The target is a bacterial alpha-ribazole phosphatase.

Target sequence: MEIYVIRHTQVDVKSGTCYGQSEVALKSSFKEEAQRIKSELNVDFDIVFVSPFSRCTLLAEELGYSKYNKDKRLCELNFGQWELKEWANINVSEIDKWSKDIVNLRLPDGENLNDLYNRVSDFMNELIKKDYEKVLIITHAGVIRCLWAYLLEFPLKNLFRIPVDFGEIFSFSISKNKEMINIIRKS

Starting minibinder sequence: HREAVEALTKYRDGEISFAQLVRRLNKVVERDPSDESIRSMLDALQLIKKKNPEGLQGAVDLARFMFLN

All structures and effects on binding described here are computed predictions, not measurements.

## Variant 1: Ile48Tyr

The starting design is the first incumbent. Its Ile48, in helix 3, rests against Asp96 on a target helix and is replaced by tyrosine. Relative to the incumbent, Ile48Tyr is predicted to bind far worse. The complex cannot be modelled reliably, so the new contacts are unknown, but a long aromatic side chain may not fit between the helices.

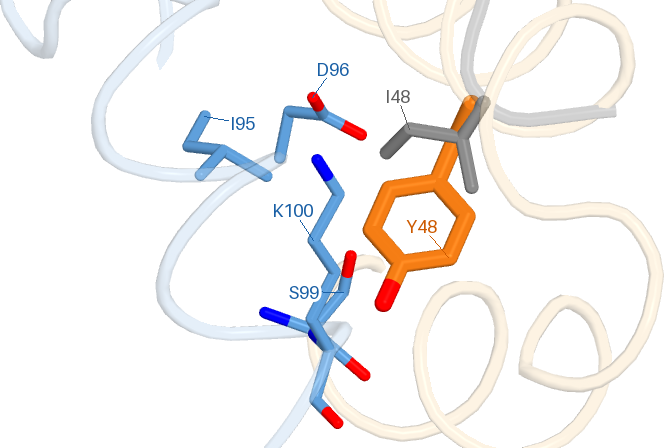
Ile48Tyr laid onto the earlier design's pose near target Ile95, Asp96, Ser99 and Lys100, with the old side chain gray, the new one orange and target residues blue. Throughout, dashed lines are the polar contacts of just the one model drawn; a bond that most other predictions lack is treated as absent in the text.

## Variant 2: Phe67Thr

Binder Phe67, in helix 4, lies against target Ser15, Gly16 and Trp87, and its backbone hydrogen-bonds to Ser15. Following Phe67Thr, the complex shows impaired predicted binding. No dependable arrangement emerges. Threonine probably cannot cover the surface that the phenyl ring spans between the Ser15 loop and Trp87.

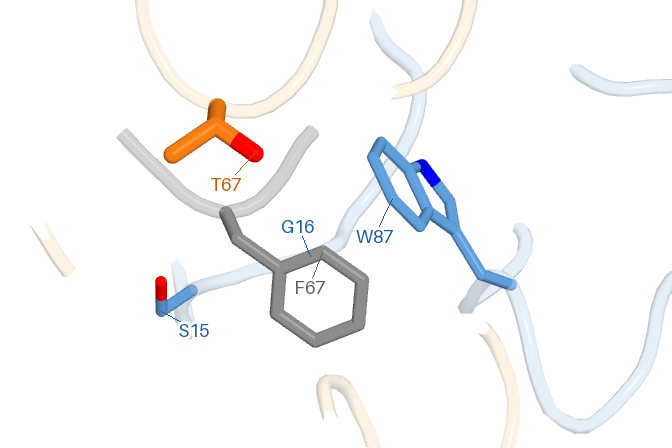
Phe67Thr beside target Ser15, Gly16 and Trp87.

## Variant 3: Leu62Phe and Ala63Leu

In helix 4, binder Leu62 sits among target Trp82, Trp87, Ile95 and Trp98, while Ala63 touches Trp87. Engineered into the incumbent, Leu62Phe and Ala63Leu are predicted to loosen binding. The binder's placement becomes uncertain. Both mutations add bulk to a hydrophobic patch that may already be full, although their effects cannot be separated.

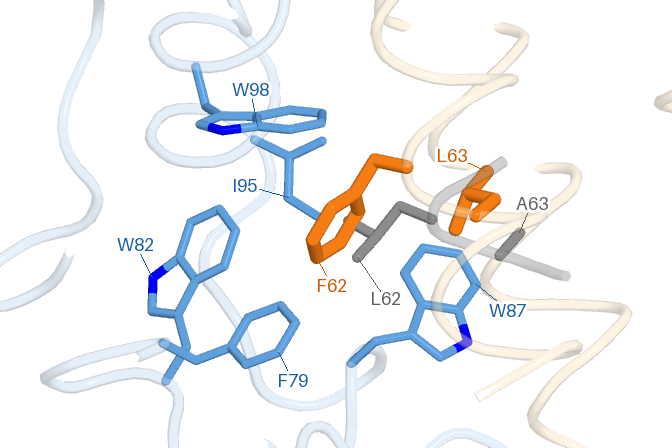
Leu62Phe and Ala63Leu with target Phe79, Trp82, Trp87, Ile95 and Trp98.

## Variant 4: Ser40Glu

Binder Ser40, in helix 3, contacts target Ala88 and is changed to glutamate. The computed effect of Ser40Glu on binding is detrimental. The model settles on no trustworthy orientation. A longer, charged side chain plausibly suits this close approach poorly, since alanine offers no compensating charge.

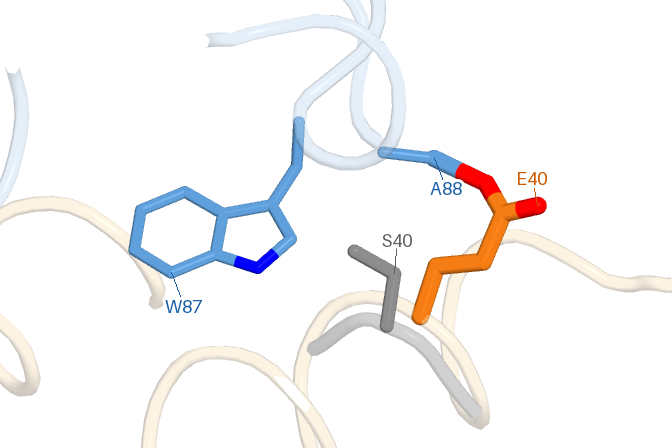
Ser40Glu near target Trp87 and Ala88.

## Variant 5: Phe67Met

Methionine replaces binder Phe67, removing the ring that meets target Ser15, Gly16 and Trp87. All told, the Phe67Met variant is expected to bind more weakly. Its docking is too uncertain to assign contacts. Together with the threonine result, this suggests that hydrophobicity alone is insufficient and that a flat, rigid ring matters.

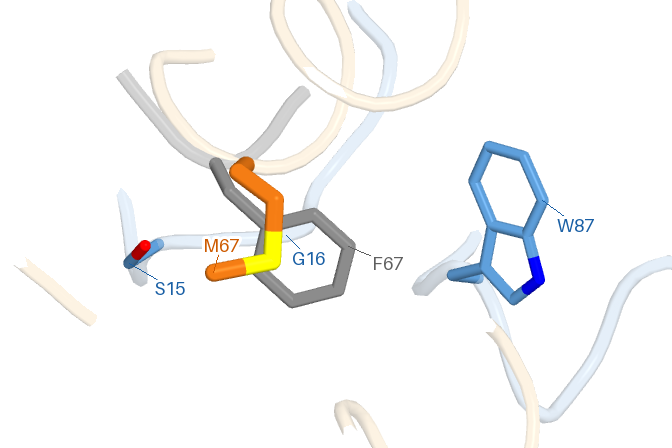
Phe67Met laid onto the earlier design's pose beside target Ser15, Gly16 and Trp87.

## Variant 6: Ala63Val

The methyl group of binder Ala63 lies against target Trp87, and valine enlarges it modestly. Taken on its own, Ala63Val appears to disfavor binding in the model. No reliable complex is obtained. There may be little room beside the indole ring, and a β-branched residue is also less comfortable in a helix.

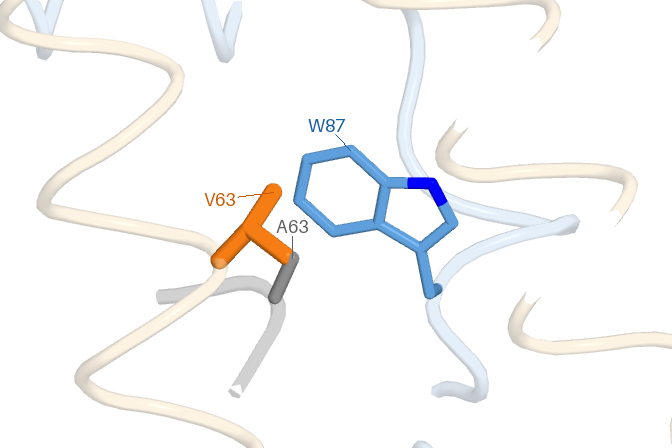
Ala63Val next to target Trp87.

## Variant 7: Ala63Arg

Binder Ala63, with its contact to target Trp87, now gives way to arginine. Relative to the incumbent, Ala63Arg is expected to bind far worse. The binding mode is unresolved. Although arginine can stack on tryptophan, this site seems to lack the space, and burying a charge would add to the cost.

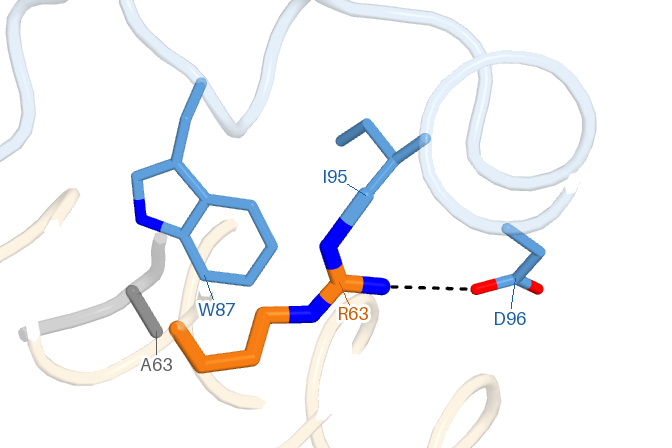
Ala63Arg with target Trp87, Ile95 and Asp96.

## Variant 8: Ala59Asp and Met66Leu

Both positions lie in helix 4. Binder Ala59 only grazes target Trp87, Trp98 and Ser99, whereas Met66 contacts Gly16, Cys18, Trp87 and Ile90 and forms a backbone-to-backbone hydrogen bond with Gly16. Following Ala59Asp and Met66Leu, the complex shows severely impaired predicted binding. It cannot be assembled with confidence. Aspartate may bring charge too near the tryptophans, or branched leucine may fail to fit where flexible methionine does.

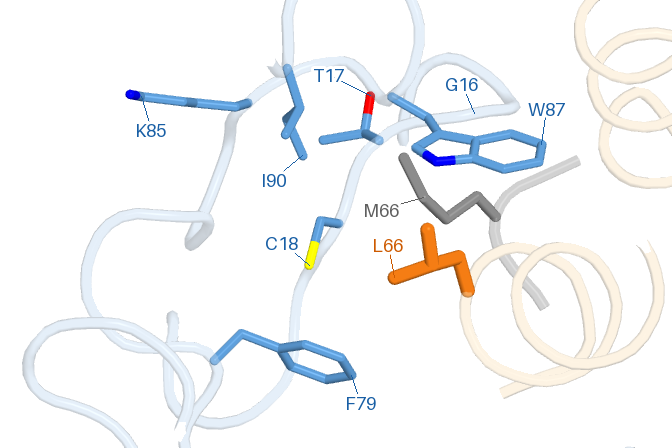
Met66Leu among target Gly16, Thr17, Cys18, Phe79, Lys85, Trp87 and Ile90.

## Variant 9: Leu68Gln

Binder Leu68, in the C-terminal loop, makes no persistent contact with the target. Engineered into the incumbent, Leu68Gln is predicted to tighten binding, and this variant becomes the incumbent. Gln68 brushes target Arg7 and Phe166, while binder Asn69 loses its hydrogen bond to Arg7. These changes do not clearly explain the gain, though an amide may suit the neighborhood of an arginine better than leucine does.

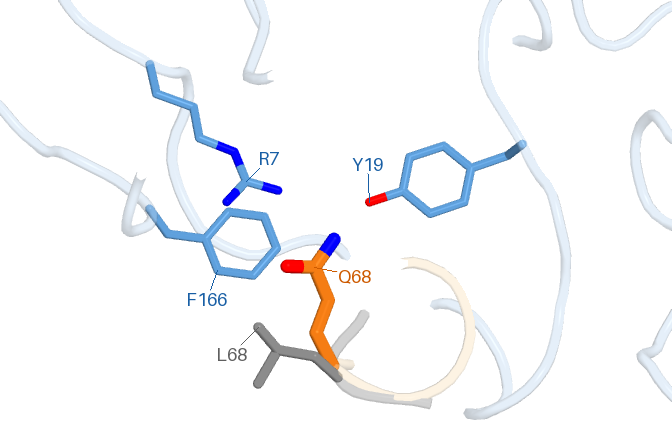
Leu68Gln near target Arg7, Tyr19 and Phe166.

## Variant 10: Phe67Gln

In the new incumbent, binder Phe67 lies against target Gly16 and Trp87 and retains its backbone hydrogen bond to Ser15. The predicted effect of Phe67Gln on binding is strongly detrimental. No credible docking remains. Like threonine and methionine, glutamine lacks a ring, and it probably also places a polar group against a surface that prefers a nonpolar one.

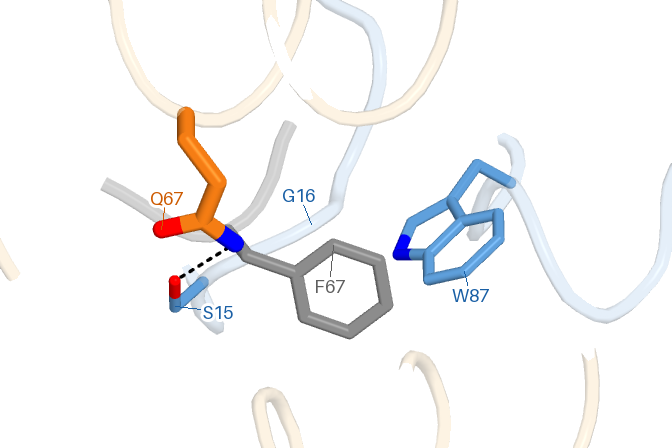
Phe67Gln beside target Ser15, Gly16 and Trp87.

## Variant 11: Ser37Asn

Binder Ser37, in helix 3, makes only glancing contact with target Glu86, Trp87 and Ala88. All told, the Ser37Asn variant is predicted to bind more strongly, and it is carried forward. Asn37 rests against Glu86 and hydrogen-bonds to it and to the backbone of Trp87 and Ala88. The longer side chain, whose amide both donates and accepts hydrogen bonds, evidently reaches groups that serine cannot. Elsewhere, binder Asn52 trades a hydrogen bond to target Ser99 for contact with Asp96, and binder Leu62 and Phe67 regain contact with target Ile95 and Ser15, respectively.

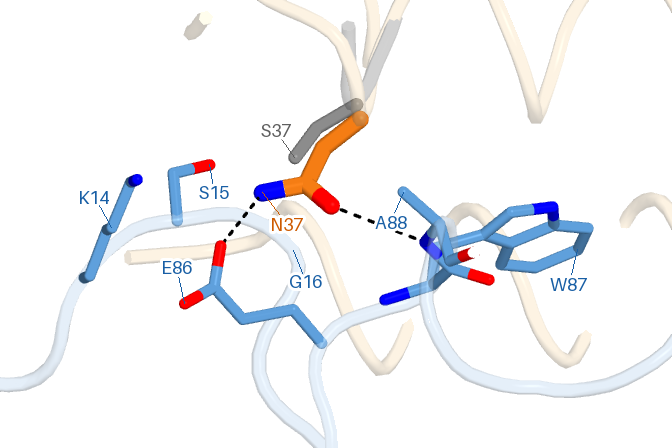
Ser37Asn with target Lys14, Ser15, Gly16, Glu86, Trp87 and Ala88.

## Variant 12: Ala44Ser and Gly55Ser

Binder Ala44, in helix 3, touches target Trp87, and Gly55, in helix 4, hydrogen-bonds through its backbone to target Ser99. Taken together, Ala44Ser and Gly55Ser appear to favor binding in the model, and both enter the incumbent. Ser44 keeps the Trp87 contact and adds a hydrogen bond to it. Ser55 lies against Asp96 and Ser99, hydrogen-bonding to the side chain and backbone of Asp96.

Binder Asn37 also gains a hydrogen bond to the target Ser15 backbone, binder Ile48 reaches target Val92, and binder Glu54 replaces Asn52 against target Lys100. Small hydroxyl groups seem to find partners without crowding the interface, but neither mutation can be credited alone.

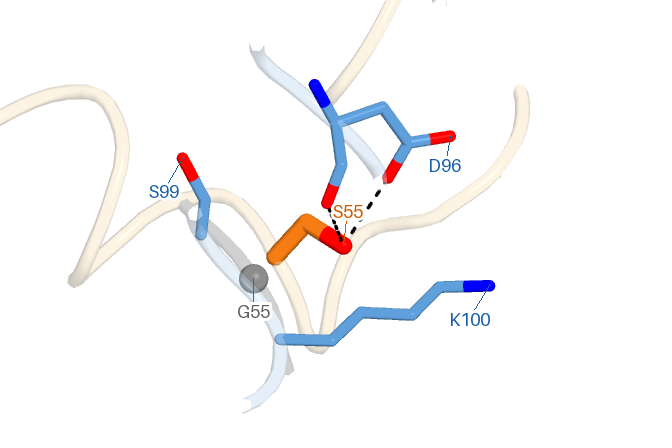
Gly55Ser near target Asp96, Ser99 and Lys100.

## Variant 13: Arg12Ile and Ile48Ala

Binder Arg12, in helix 1, hydrogen-bonds to the backbone of target Phe160, while Ile48 contacts target Val92 and Asp96. Relative to the incumbent, the variant with Arg12Ile and Ile48Ala is predicted to bind worse. Neither new residue holds a lasting contact. Binder Asn52 and Ser55 engage target Lys100, but Leu47 leaves target Val92, and Asn37 and Ser55 lose hydrogen bonds to the target backbone. Either truncation could be responsible. With the tyrosine result, this hints that position 48 prefers a medium-sized side chain.

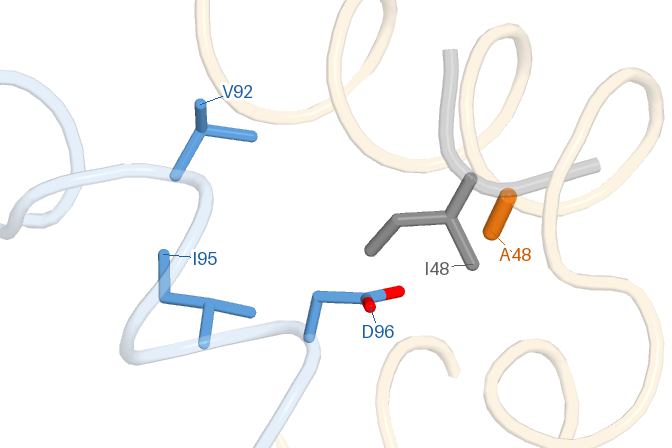
Ile48Ala with target Val92, Ile95 and Asp96.

## Variant 14: Ala63Leu and Phe65Leu

In helix 4, binder Ala63 touches target Trp87 and Phe65 rests on target Phe79. Following Ala63Leu and Phe65Leu, the complex shows greatly impaired predicted binding. Leu63 still meets Trp87, but Leu65 contacts Phe160 instead of Phe79. Despite small gains elsewhere, binder Asn37, Met41 and Ile48 lose packing against target Glu86, Trp87 and Asp96, respectively. Extra bulk at position 63 may displace helix 3, consistent with every other enlargement there, although the lost aromatic pairing may also contribute.

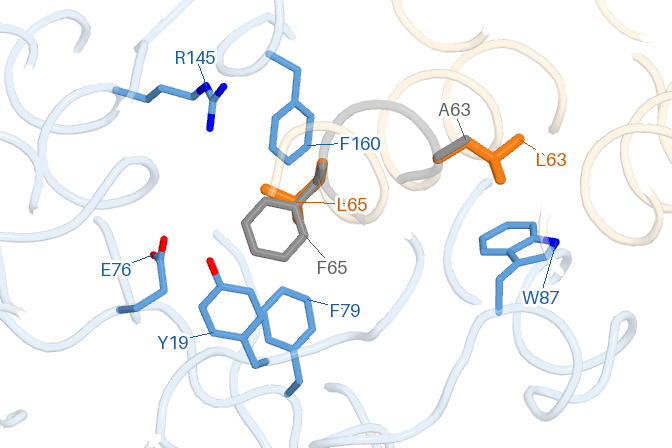
Phe65Leu and Ala63Leu with target Tyr19, Glu76, Phe79, Trp87, Arg145 and Phe160.

## Variant 15: Asn37Ala and Phe67Trp

Binder Asn37 hydrogen-bonds to target Glu86 and the backbone of Ser15, Trp87 and Ala88. Binder Phe67 covers Ser15, Gly16 and Trp87, with a backbone hydrogen bond to Ser15. Engineered into the incumbent, Asn37Ala and Phe67Trp are predicted to loosen binding greatly. Ala37 merely skims Ser15, and Trp67 keeps the packing but loses the hydrogen bond. Binder Gln68 also loses a hydrogen bond to target Arg7 and contact with Phe166. Removing the Asn37 network is a plausible cause, but the larger ring may share the blame.

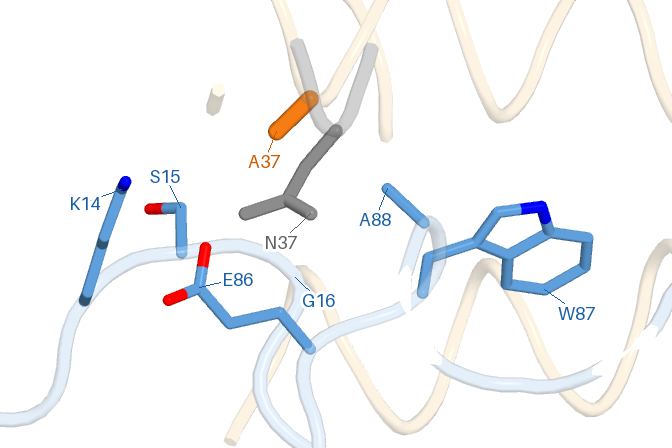
Asn37Ala with target Lys14, Ser15, Gly16, Glu86, Trp87 and Ala88.

## Variant 16: His1Asn and Arg24Glu

Binder His1, at the N-terminus, touches target Ser15, whereas Arg24, in helix 2, has no regular target partner. The computed effect of His1Asn and Arg24Glu on binding is favorable, and both are retained. Asn1 hydrogen-bonds to Ser15 through its backbone, and Glu24 remains out of contact. The new bond may help, but an indirect effect of the charge reversal cannot be excluded.

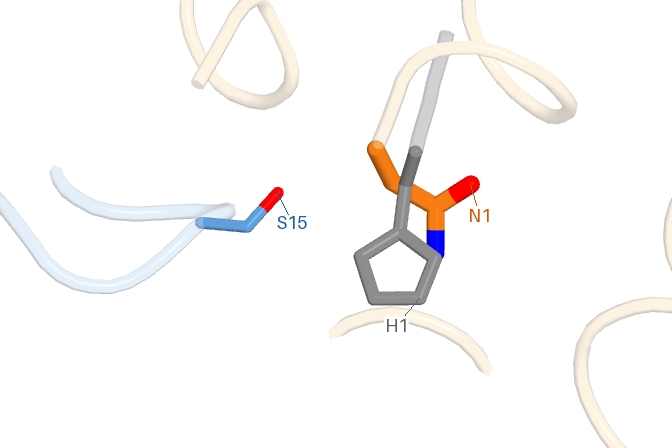
His1Asn beside target Ser15.

## Variant 17: Phe65Tyr

Binder Phe65 rests on target Phe79, and tyrosine adds a hydroxyl to its ring. All told, the Phe65Tyr variant is predicted to bind about as strongly as the incumbent, which stays in place. Tyr65 keeps the Phe79 contact, touches target Tyr19 and hydrogen-bonds to its backbone. The new bond may only repay the cost of removing water from the hydroxyl.

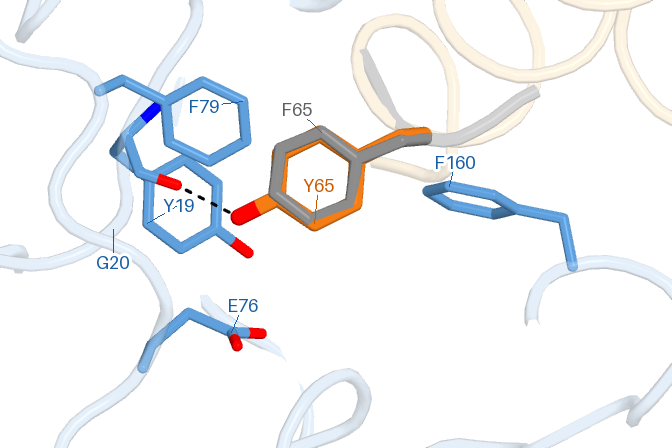
Phe65Tyr with target Tyr19, Gly20, Glu76, Phe79 and Phe160.

## What the target wants from a binder

The best design is variant 16, which carries His1Asn, Arg24Glu, Ser37Asn, Ala44Ser, Gly55Ser and Leu68Gln. It is predicted to bind far better than the starting design, and its interface is modelled with confidence.

Final sequence: NREAVEALTKYRDGEISFAQLVRELNKVVERDPSDENIRSMLDSLQLIKKKNPESLQGAVDLARFMFQN

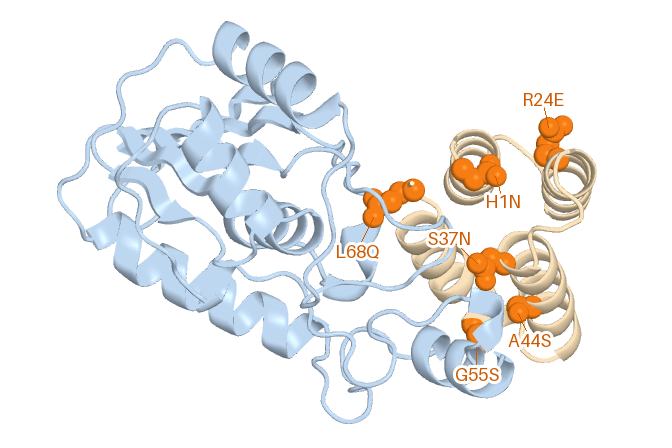
The final complex, with the target pale blue, the binder pale orange and side chains that differ from the start shown as orange spheres.

The predictions favor a close-fitting, largely hydrophobic core around target Trp87, supplied by binder Met41, Leu62, Ala63, Met66 and Phe67. Position 63 does best as alanine and position 67 as phenylalanine. Leucine at 62 and methionine at 66 seem worth keeping, though each is changed only alongside another mutation. Position 65 accepts phenylalanine or tyrosine against target Phe79, and isoleucine suits position 48 against target Val92 and Asp96.

Around this core, the models favor neutral polar side chains. Binder Asn37 bridges the target's Ser15 loop and its Glu86–Ala88 segment, Ser44 and Ser55 jointly add hydrogen bonds to target Trp87 and Asp96, and Gln68 reaches target Arg7. The predictions argue against added bulk at binder positions 48 and 63, glutamate at 40, loss of the ring at 67 and, less certainly, charge at 59 or truncation at 12, 37 and 48.